# A nanobody against an S4 domain, substitution by substitution

Picture an arginine on a beta strand, its long side chain ending in a flat, positively charged group. It belongs to our target, an RNA-binding S4 domain-containing protein from Rhodobacterales, and a nanobody sits against it.

Here is the target: MSQEARLRVDKWLWQARFFKTRGLAAELVGSGQLRLNGAHVRKAAQVVKPGDTLTFPQGGRIRVIRVLGIGTRRGPAPEAQALYHDLTPEVPRDPAAPAAGPAPSRRERDRARALKRSALE

And here is the starting nanobody: QVQLVETGGGLVQAGGSLRLSCATSGFTFNIILQGWYRQAPGKERELVASIFRDGYAAYADSVKGRFTISRDNAKNTISLEMNSLKPDDTAVYYCNIYQILYFGEENWGQGTQVTVSS

Co-folded model of the target and the binder:
């Protein structure tokens, strides 16, 4: 049914069960940490439609979610999961095995940037 | 250390075309999306086009149908083909990469000027 092709992003996030309440979803949207198709969302009234991709922090990781549909209610989990395609990158099982070697940790990366800044002075 | 270098900017008459390129060098991990932003004088920087890890591309309404983003993974580049340029497209264009190490981190190029005369 194409009658509900758009929905406020905070309501959609709640409907799709990424957040337990609309208040929590609205809080995320208001924080500026949500991106729609790569752009930071500024407006609380921002809407989404099928084909849009959302990027946001949730559950200690960054989620990458493509909207497949707009529901009519916050249904059970299988119904909610049908509203999107989860594109969140998987963490490598063995950090030492990547083709170019393991990615540096956040702490290691932060240290490298700090050393680089001091070296450029 | 990730570096992004934009090329291809310049002066062009309205209706003309330009192709921007962005070369990425250095270490990357879990790239989520890459994109082109632009900033005109006195305006906020805005997303023009983005391309996600799976190849899906998204565009600002103002450029849809005129601009095409593409990626060449063998050359570590993304490009922006800009057709039917308008004076309103005049801006500094920036390349951007968004990747995840522990949480999201952005890296930006220095920008390339695009000027569209009427």
């Amino acid at each position: 049914m194409s009658q509900e092709a758009r929905l406020r992003v905070d309501k959609w996030l709640w409907q799709a069960r990424f957040f337990k309440t609309r208040g929590l979803a609205a809080e995320l949207v208001g924080s500026g940490q949500l991106r729609l198709n790569g752009a930071h969302v500024r407006k609380a009234a921002q809407v989404v439609k099928p084909g849009d991709t959302l990027t946001f922090p949730q559950g200690g990781r960054i989620r990458v979610i493509r909207v497949l549909g707009i529901g009519t209610r916050r249904g059970p989990a299988p119904e909610a999961q049908a509203l999107y395609h989860d594109l969140t990158p998987e963490v490598p099982r063995d950090p030492a095995a990547p083709a170019a070697g393991p990615a540096p940790s956040r702490r290691e990366r932060d240290r490298a940037r700090a050393l680089k800044r001091s070296a450029l002075e | 250390q990730v570096q992004l270098v934009e090329t291809g900017g310049g002066l062009v008459q309205a209706g003309g075309s330009l192709r921007l390129s962005c070369a990425t060098s250095g270490f990357t991990f879990n790239i989520i999306l890459q994109g082109w932003y632009r900033q005109a004088p006195g305006k906020e920087r805005e997303l023009v086009a983005s391309i996600f890890r799976d190849g899906y591309a998204a565009y600002a309404d103002s450029v849809k149908g005129r601009f095409t983003i593409s990626r060449d993974n063998a050359k570590n580049t993304i490009s922006l083909e800009m057709n039917s340029l308008k004076p309103d497209d005049t801006a500094v264009y920036y390349c951007n990469i968004y990747q995840i190490l522990y949480f999201g981190e952005e890296n930006w190029g220095q920008g390339t000027q695009v000027t569209v005369s009427s």

Numbering runs sequentially along each chain, without an antibody scheme. Nothing here is measured in a lab: every structure is computed, and every effect is called from the predicted interface.

Our arginine is the target's Arg35, which forms a salt bridge with the nanobody's Glu106. Target Arg66 pairs similarly with nanobody Asp54, and the target's Asn37-Gly38 loop meets CDR2 and the framework. Substitutions are always in the nanobody, and we compare each variant with the parent sequence, the best design up to that point.

## p.Asp54Tyr

We begin in CDR2, where Asp54 makes its salt bridge with target Arg66. Mutate it to tyrosine, and predicted binding is greatly diminished. The variant finds no reliable pose, probably because a bulky, neutral ring cannot replace the negative charge. We keep the starting sequence.

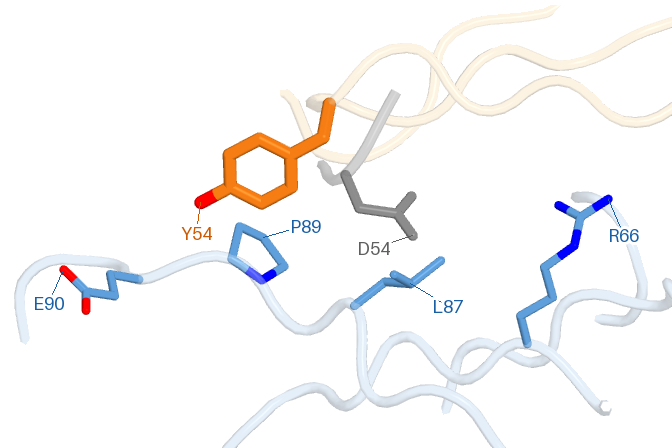
Here is p.Asp54Tyr near Arg66, Leu87, Pro89 and Glu90, with the old side chain gray, the new one orange and target residues blue. Dashes in these pictures mark polar contacts in a single prediction; a bond that most other predictions lack is treated as absent in the text.

## p.Phe103Leu + p.Gly104Leu

In CDR3, Phe103 has no consistent target contact, and Gly104 only grazes target Ile62. Two leucines here are predicted to reduce affinity sharply, so the parent stays. The complex becomes uncertain. Perhaps the loop needs glycine's flexibility, but we cannot separate the two substitutions.

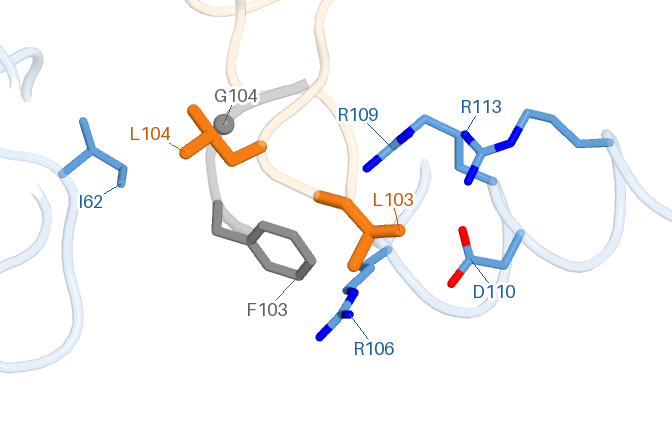
We see p.Phe103Leu + p.Gly104Leu with target Ile62, Arg106, Arg109, Asp110 and Arg113.

## p.Ser50Tyr + p.Tyr56Val

Back in CDR2, Ser50 hydrogen-bonds to the backbone of target Asn37, while Tyr56 bonds to the backbone of target Gly51 and leans on Arg66. Modeling suggests that, with both replaced, the binder loses much of its affinity. No dependable placement emerges, and either substitution could be responsible. We discard the pair.

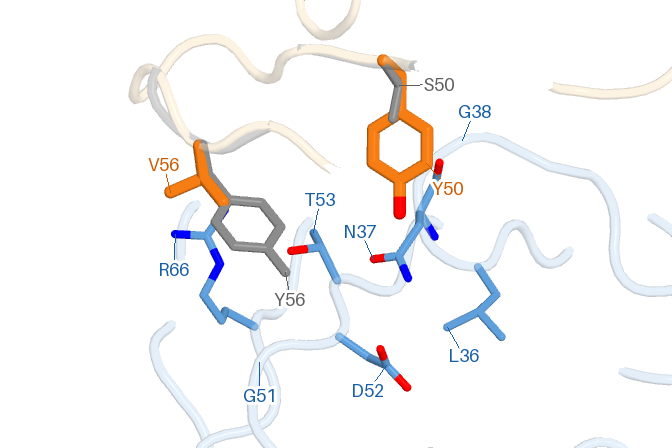
This is p.Ser50Tyr + p.Tyr56Val near target Asn37, Gly38, Gly51 and Arg66.

## p.Phe103Tyr + p.Glu106Asn

This CDR3 variant changes Phe103, which has no lasting contact, and Glu106, the partner of target Arg35. Predicted binding falls steeply, and the parent stands. The pose is unresolved. Losing the charge opposite Arg35 is a plausible cause, although the added hydroxyl at 103 may also matter.

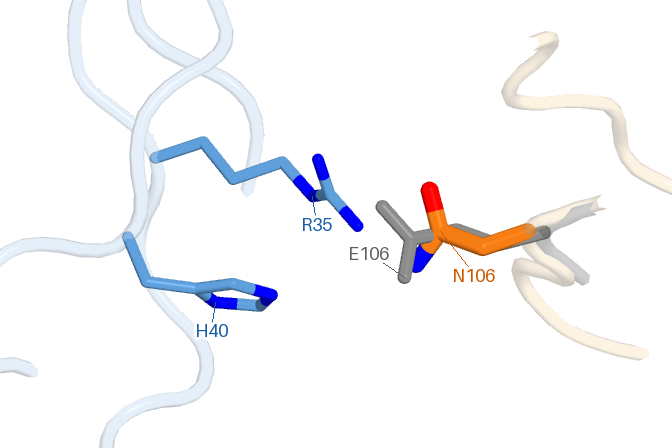
The view shows p.Glu106Asn with target Arg35 and His40.

## p.Tyr56Val

Now Tyr56 changes alone, giving up the ring that lies against target Arg66 and the hydroxyl that reaches Gly51. Compared with the parent sequence, p.Tyr56Val is predicted to enhance affinity, and we carry it forward.

Valine still touches Arg66 but makes no hydrogen bond. A compact side chain may simply fit more comfortably here. This also points to p.Ser50Tyr as the trouble in the earlier pair.

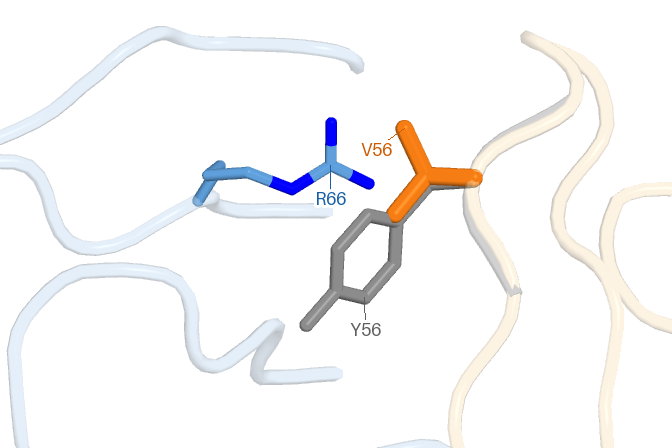
Here p.Tyr56Val appears beside target Arg66.

## p.Tyr102Arg + p.Glu106Asp

In CDR3, Tyr102 lies along target Pro92, Arg93 and Asp94, hydrogen-bonding to the backbone of the latter two. Glu106 rests against target Arg35 and pairs with its charge. Modeling suggests that the binder gains affinity upon this double substitution, which becomes the parent.

Arg102 has no persistent contact, while Asp106 keeps the salt bridge. The pose shifts, separating nanobody Ile32 from target Pro89 and nanobody Tyr98 from target Thr55. These contacts do not explain the gain, and neither substitution can claim it alone.

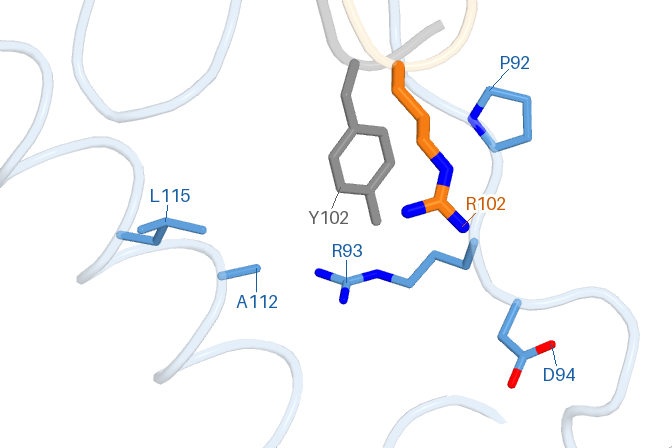
We see p.Tyr102Arg with target Pro92, Arg93, Asp94, Ala112 and Leu115.

## p.Phe52Ile

Phe52, in CDR2, sets its ring against target Asn37 and Thr53. Mutate it to isoleucine, and predicted binding is diminished, so phenylalanine stays.

Ile52 retains Thr53 but loses Asn37. Elsewhere, nanobody Ile32 and Arg53 pick up target Pro89, and Asp54 meets target Leu87, apparently without compensating. A flat ring probably covers this patch better than a branched chain.

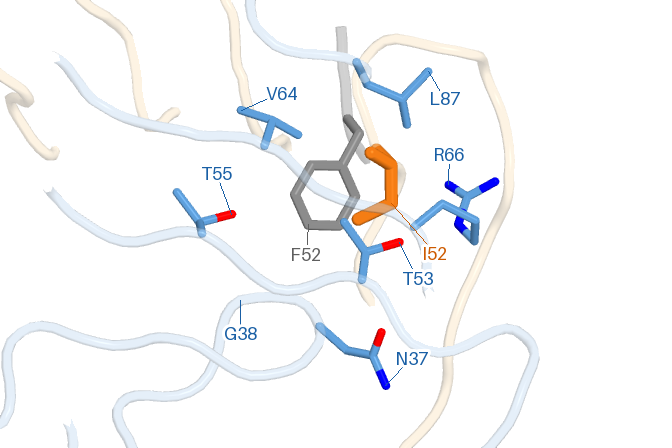
This is p.Phe52Ile among target Asn37, Thr53, Thr55 and Val64.

## p.Tyr98Gln

Tyr98, in CDR3, rests against target Arg35. Relative to the parent, p.Tyr98Gln is predicted to reduce affinity, and we leave it behind.

Glutamine only brushes the arginine, likely lacking the broad face that a ring offers. Nanobody Leu47 trades target Gly38 for Asn37, while Ile32 and Ile100 gain contacts with target Pro89 and Val91, respectively.

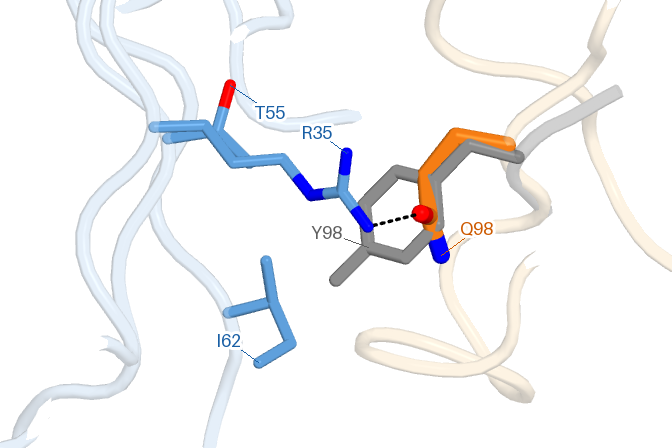
The view shows p.Tyr98Gln with target Arg35, Thr55 and Ile62.

## p.Asp106Ile

Asp106 now supplies CDR3's salt bridge to target Arg35. Modeling suggests that, with isoleucine here, the binder suffers a large loss of affinity. It no longer docks convincingly, presumably because a hydrocarbon offers the arginine neither charge nor hydrogen bonds. Aspartate stays.

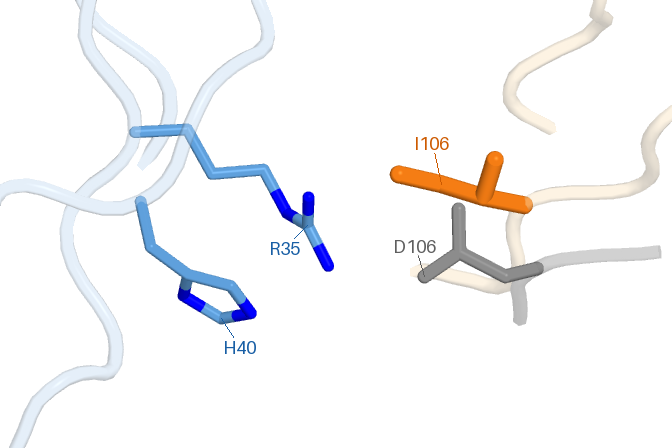
Here p.Asp106Ile appears with target Arg35 and His40.

## p.Asp106Asn

Asparagine asks a finer question of that bridge to target Arg35, since it has nearly aspartate's shape but no charge. Predicted binding is greatly diminished, and we keep the parent. Again there is no trustworthy pose, which suggests that polarity is insufficient and the charge itself matters.

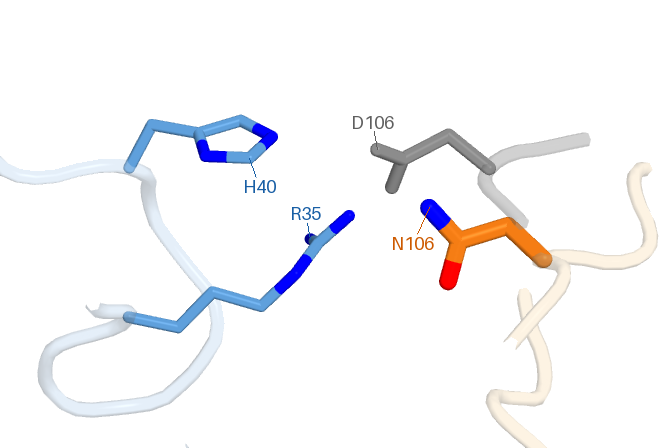
We see p.Asp106Asn beside target Arg35 and His40.

## p.Leu33Val + p.Asp106Leu

Leu33, in CDR1, touches target Gly38, and here it is shortened while Asp106, opposite Arg35, becomes leucine. Together they are predicted to reduce affinity severely, so neither is kept. The binder's position is uncertain. That fits the other neutral residues at 106 and tells us little about valine at 33.

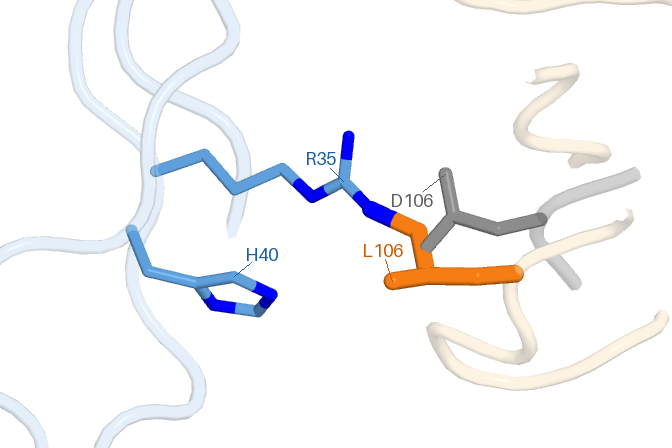
This is p.Asp106Leu near target Arg35 and His40.

## p.Ser50Tyr + p.Ile100Trp

Two side chains grow: Ser50, bonded to the backbone of target Asn37, and CDR3's Ile100, which contacts target Ile62 and Pro89. Modeling suggests a heavy loss of affinity, and the parent remains. No credible complex forms. Both variants carrying Tyr50 fare this way, perhaps through crowding of the Asn37 loop, so tryptophan's own effect is unknown.

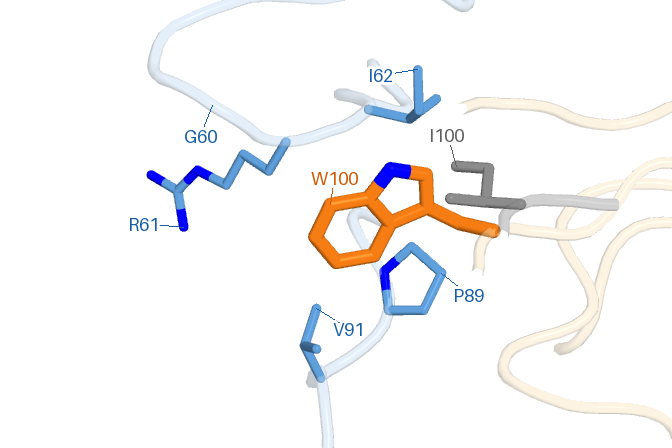
The view shows p.Ile100Trp with target Ile62, Pro89 and Val91.

## p.Asp54Asn

We return to Asp54 and its salt bridge with target Arg66, this time swapping the acid for an amide. Predicted binding drops drastically, so aspartate stays. As with tyrosine, the pose cannot be pinned down. Because asparagine adds almost no bulk, the missing charge is the likeliest explanation for both.

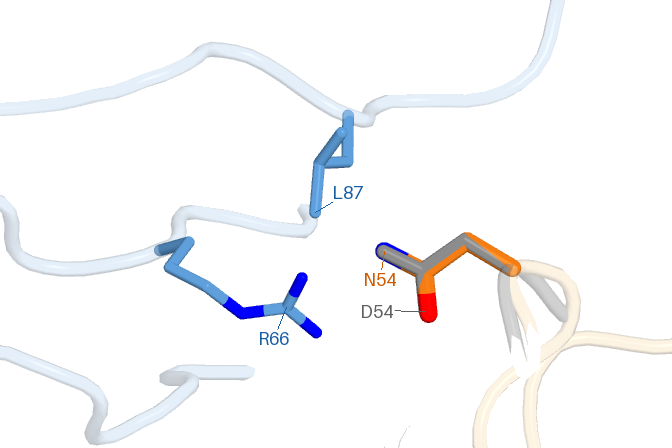
Here p.Asp54Asn appears with target Arg66 and Leu87.

## p.Asn30His + p.Arg53Tyr

Asn30 in CDR1 lies against target Pro89, which Arg53 in CDR2 only skims. Compared with the parent sequence, this pair is predicted to leave affinity about the same, and we do not adopt it.

His30 lightly touches target Glu90 and Val91. Tyr53 settles against target Leu87 and hydrogen-bonds to its backbone, and nanobody Ile32 regains Pro89. Either this edge is tolerant or the two effects cancel.

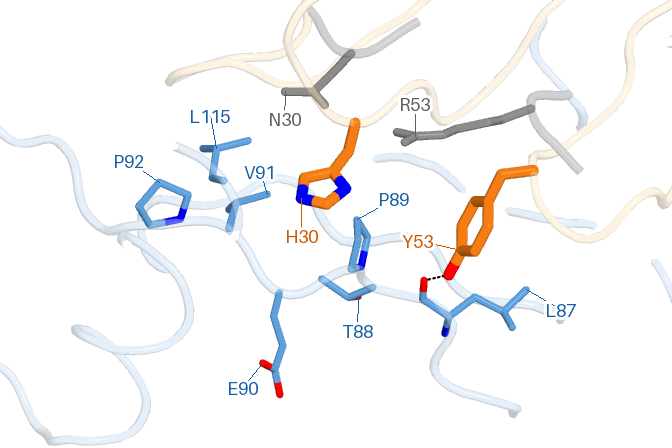
We see p.Asn30His + p.Arg53Tyr along target Leu87, Pro89, Glu90 and Val91.

## p.Ala58Asn + p.Ile100Ala

Ala58, in CDR2, touches target Asn37, while Ile100 spans target Ile62 and Pro89. Modeling suggests that the binder gains affinity upon these substitutions, and both enter the parent.

Asn58 still meets Asn37, and Ala100 keeps Pro89 but releases Ile62. A smaller residue at 100 might ease the fit, or a larger one at 58 might improve it; the contacts do not decide.

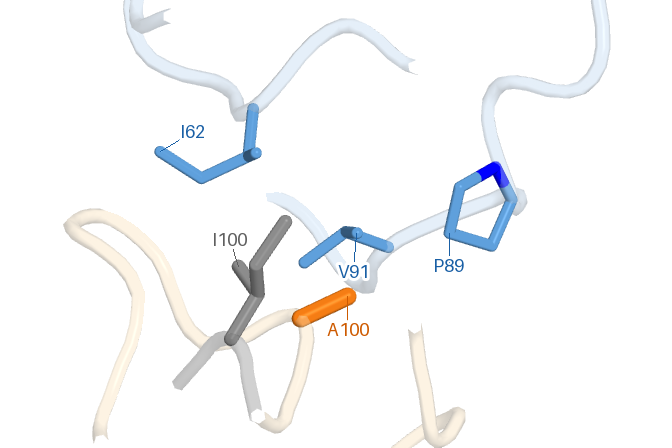
This is p.Ile100Ala with target Ile62, Pro89 and Val91.

## p.Asn58Tyr

The newly installed Asn58 contacts only target Asn37. Mutate it to tyrosine, and predicted binding is enhanced, giving us a new parent.

Tyr58 lies against target Asn37 and Thr53 and hydrogen-bonds to Thr53, Arg66 and the backbone of Gly51. Its length probably lets the hydroxyl reach a polar cluster that alanine and asparagine cannot. Notice that Gly51 is the partner given up earlier by nanobody Tyr56.

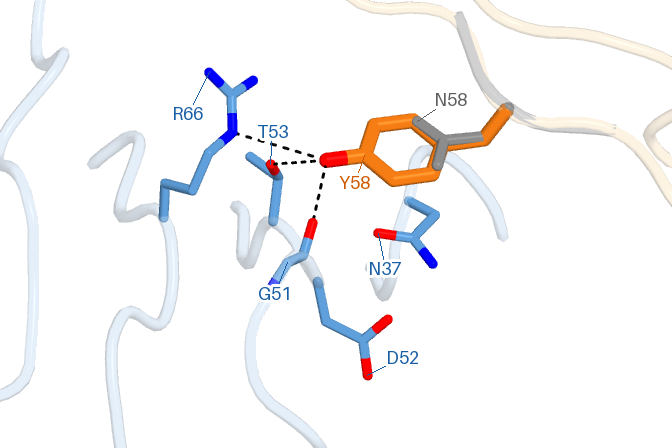
The view shows p.Asn58Tyr with target Asn37, Gly51, Thr53 and Arg66.

## p.Phe52Trp + p.Tyr98Leu

In this parent, Phe52 covers target Asn37, Thr53 and Val64, and Tyr98 contacts target Arg35 and Thr55. Replacing both is predicted to reduce affinity, so we retain the parent.

Leu98 keeps the same partners, and Trp52 adds Thr55, but the pose moves. Nanobody Tyr37 gains a hydrogen bond to the target's Gly38 backbone, and Leu47 reaches Asn37. Meanwhile, nanobody Asn30 loses target Pro89 and Glu90, and Tyr58 loses its bond to Gly51. Extra bulk at 52 or the missing ring at 98 could be responsible.

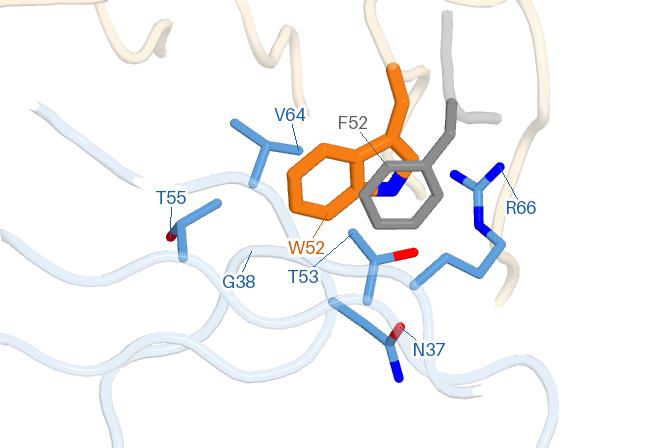
Here p.Phe52Trp appears among target Asn37, Thr53, Thr55 and Val64.

## What this target asks of a binder

The best design overall carries p.Tyr56Val + p.Ala58Tyr + p.Ile100Ala + p.Tyr102Arg + p.Glu106Asp. It is predicted to bind far better than the start, with a confidently modeled interface.

Its sequence is: QVQLVETGGGLVQAGGSLRLSCATSGFTFNIILQGWYRQAPGKERELVASIFRDGVAYYADSVKGRFTISRDNAKNTISLEMNSLKPDDTAVYYCNIYQALRFGEDNWGQGTQVTVSS

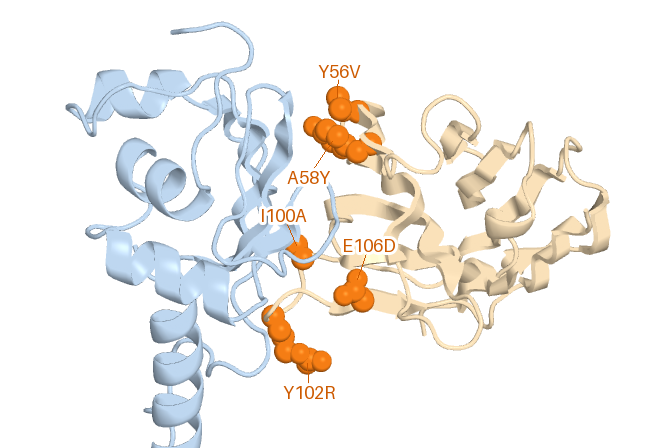
The final complex shows the target in pale blue and the nanobody in pale orange, with side chains that differ from the start as orange spheres.

Above all, the predictions favor acids opposite two target arginines: aspartate at nanobody position 54 for Arg66, and aspartate or glutamate at 106 for Arg35. Around these, they favor well-placed rings: Phe52 over target Asn37, Thr53 and Val64, Tyr98 against Arg35 and Thr55, and Tyr58 bonding to Gly51, Thr53 and Arg66. Small side chains appear to suit position 50, where serine bonds to the Asn37 backbone, and position 56, where valine meets Arg66. Ala100 and Arg102 are accommodated, though neither is tested alone.

The modeled interface is completed by nanobody Asn30 at target Pro89 and Glu90, Ile32 at Ile62 and Val64, Leu33 and Leu47 at the Gly38 loop, Phe103 at Leu115, and a salt bridge from Glu44 to Arg42.

The predictions argue against neutralizing the acid at 54 or 106, even with an amide, against giving up the rings at 52 and 98, and probably against bulk at 50. Nor do they reward every added contact: the favored designs keep the charges paired, with side chains that fit the space around them.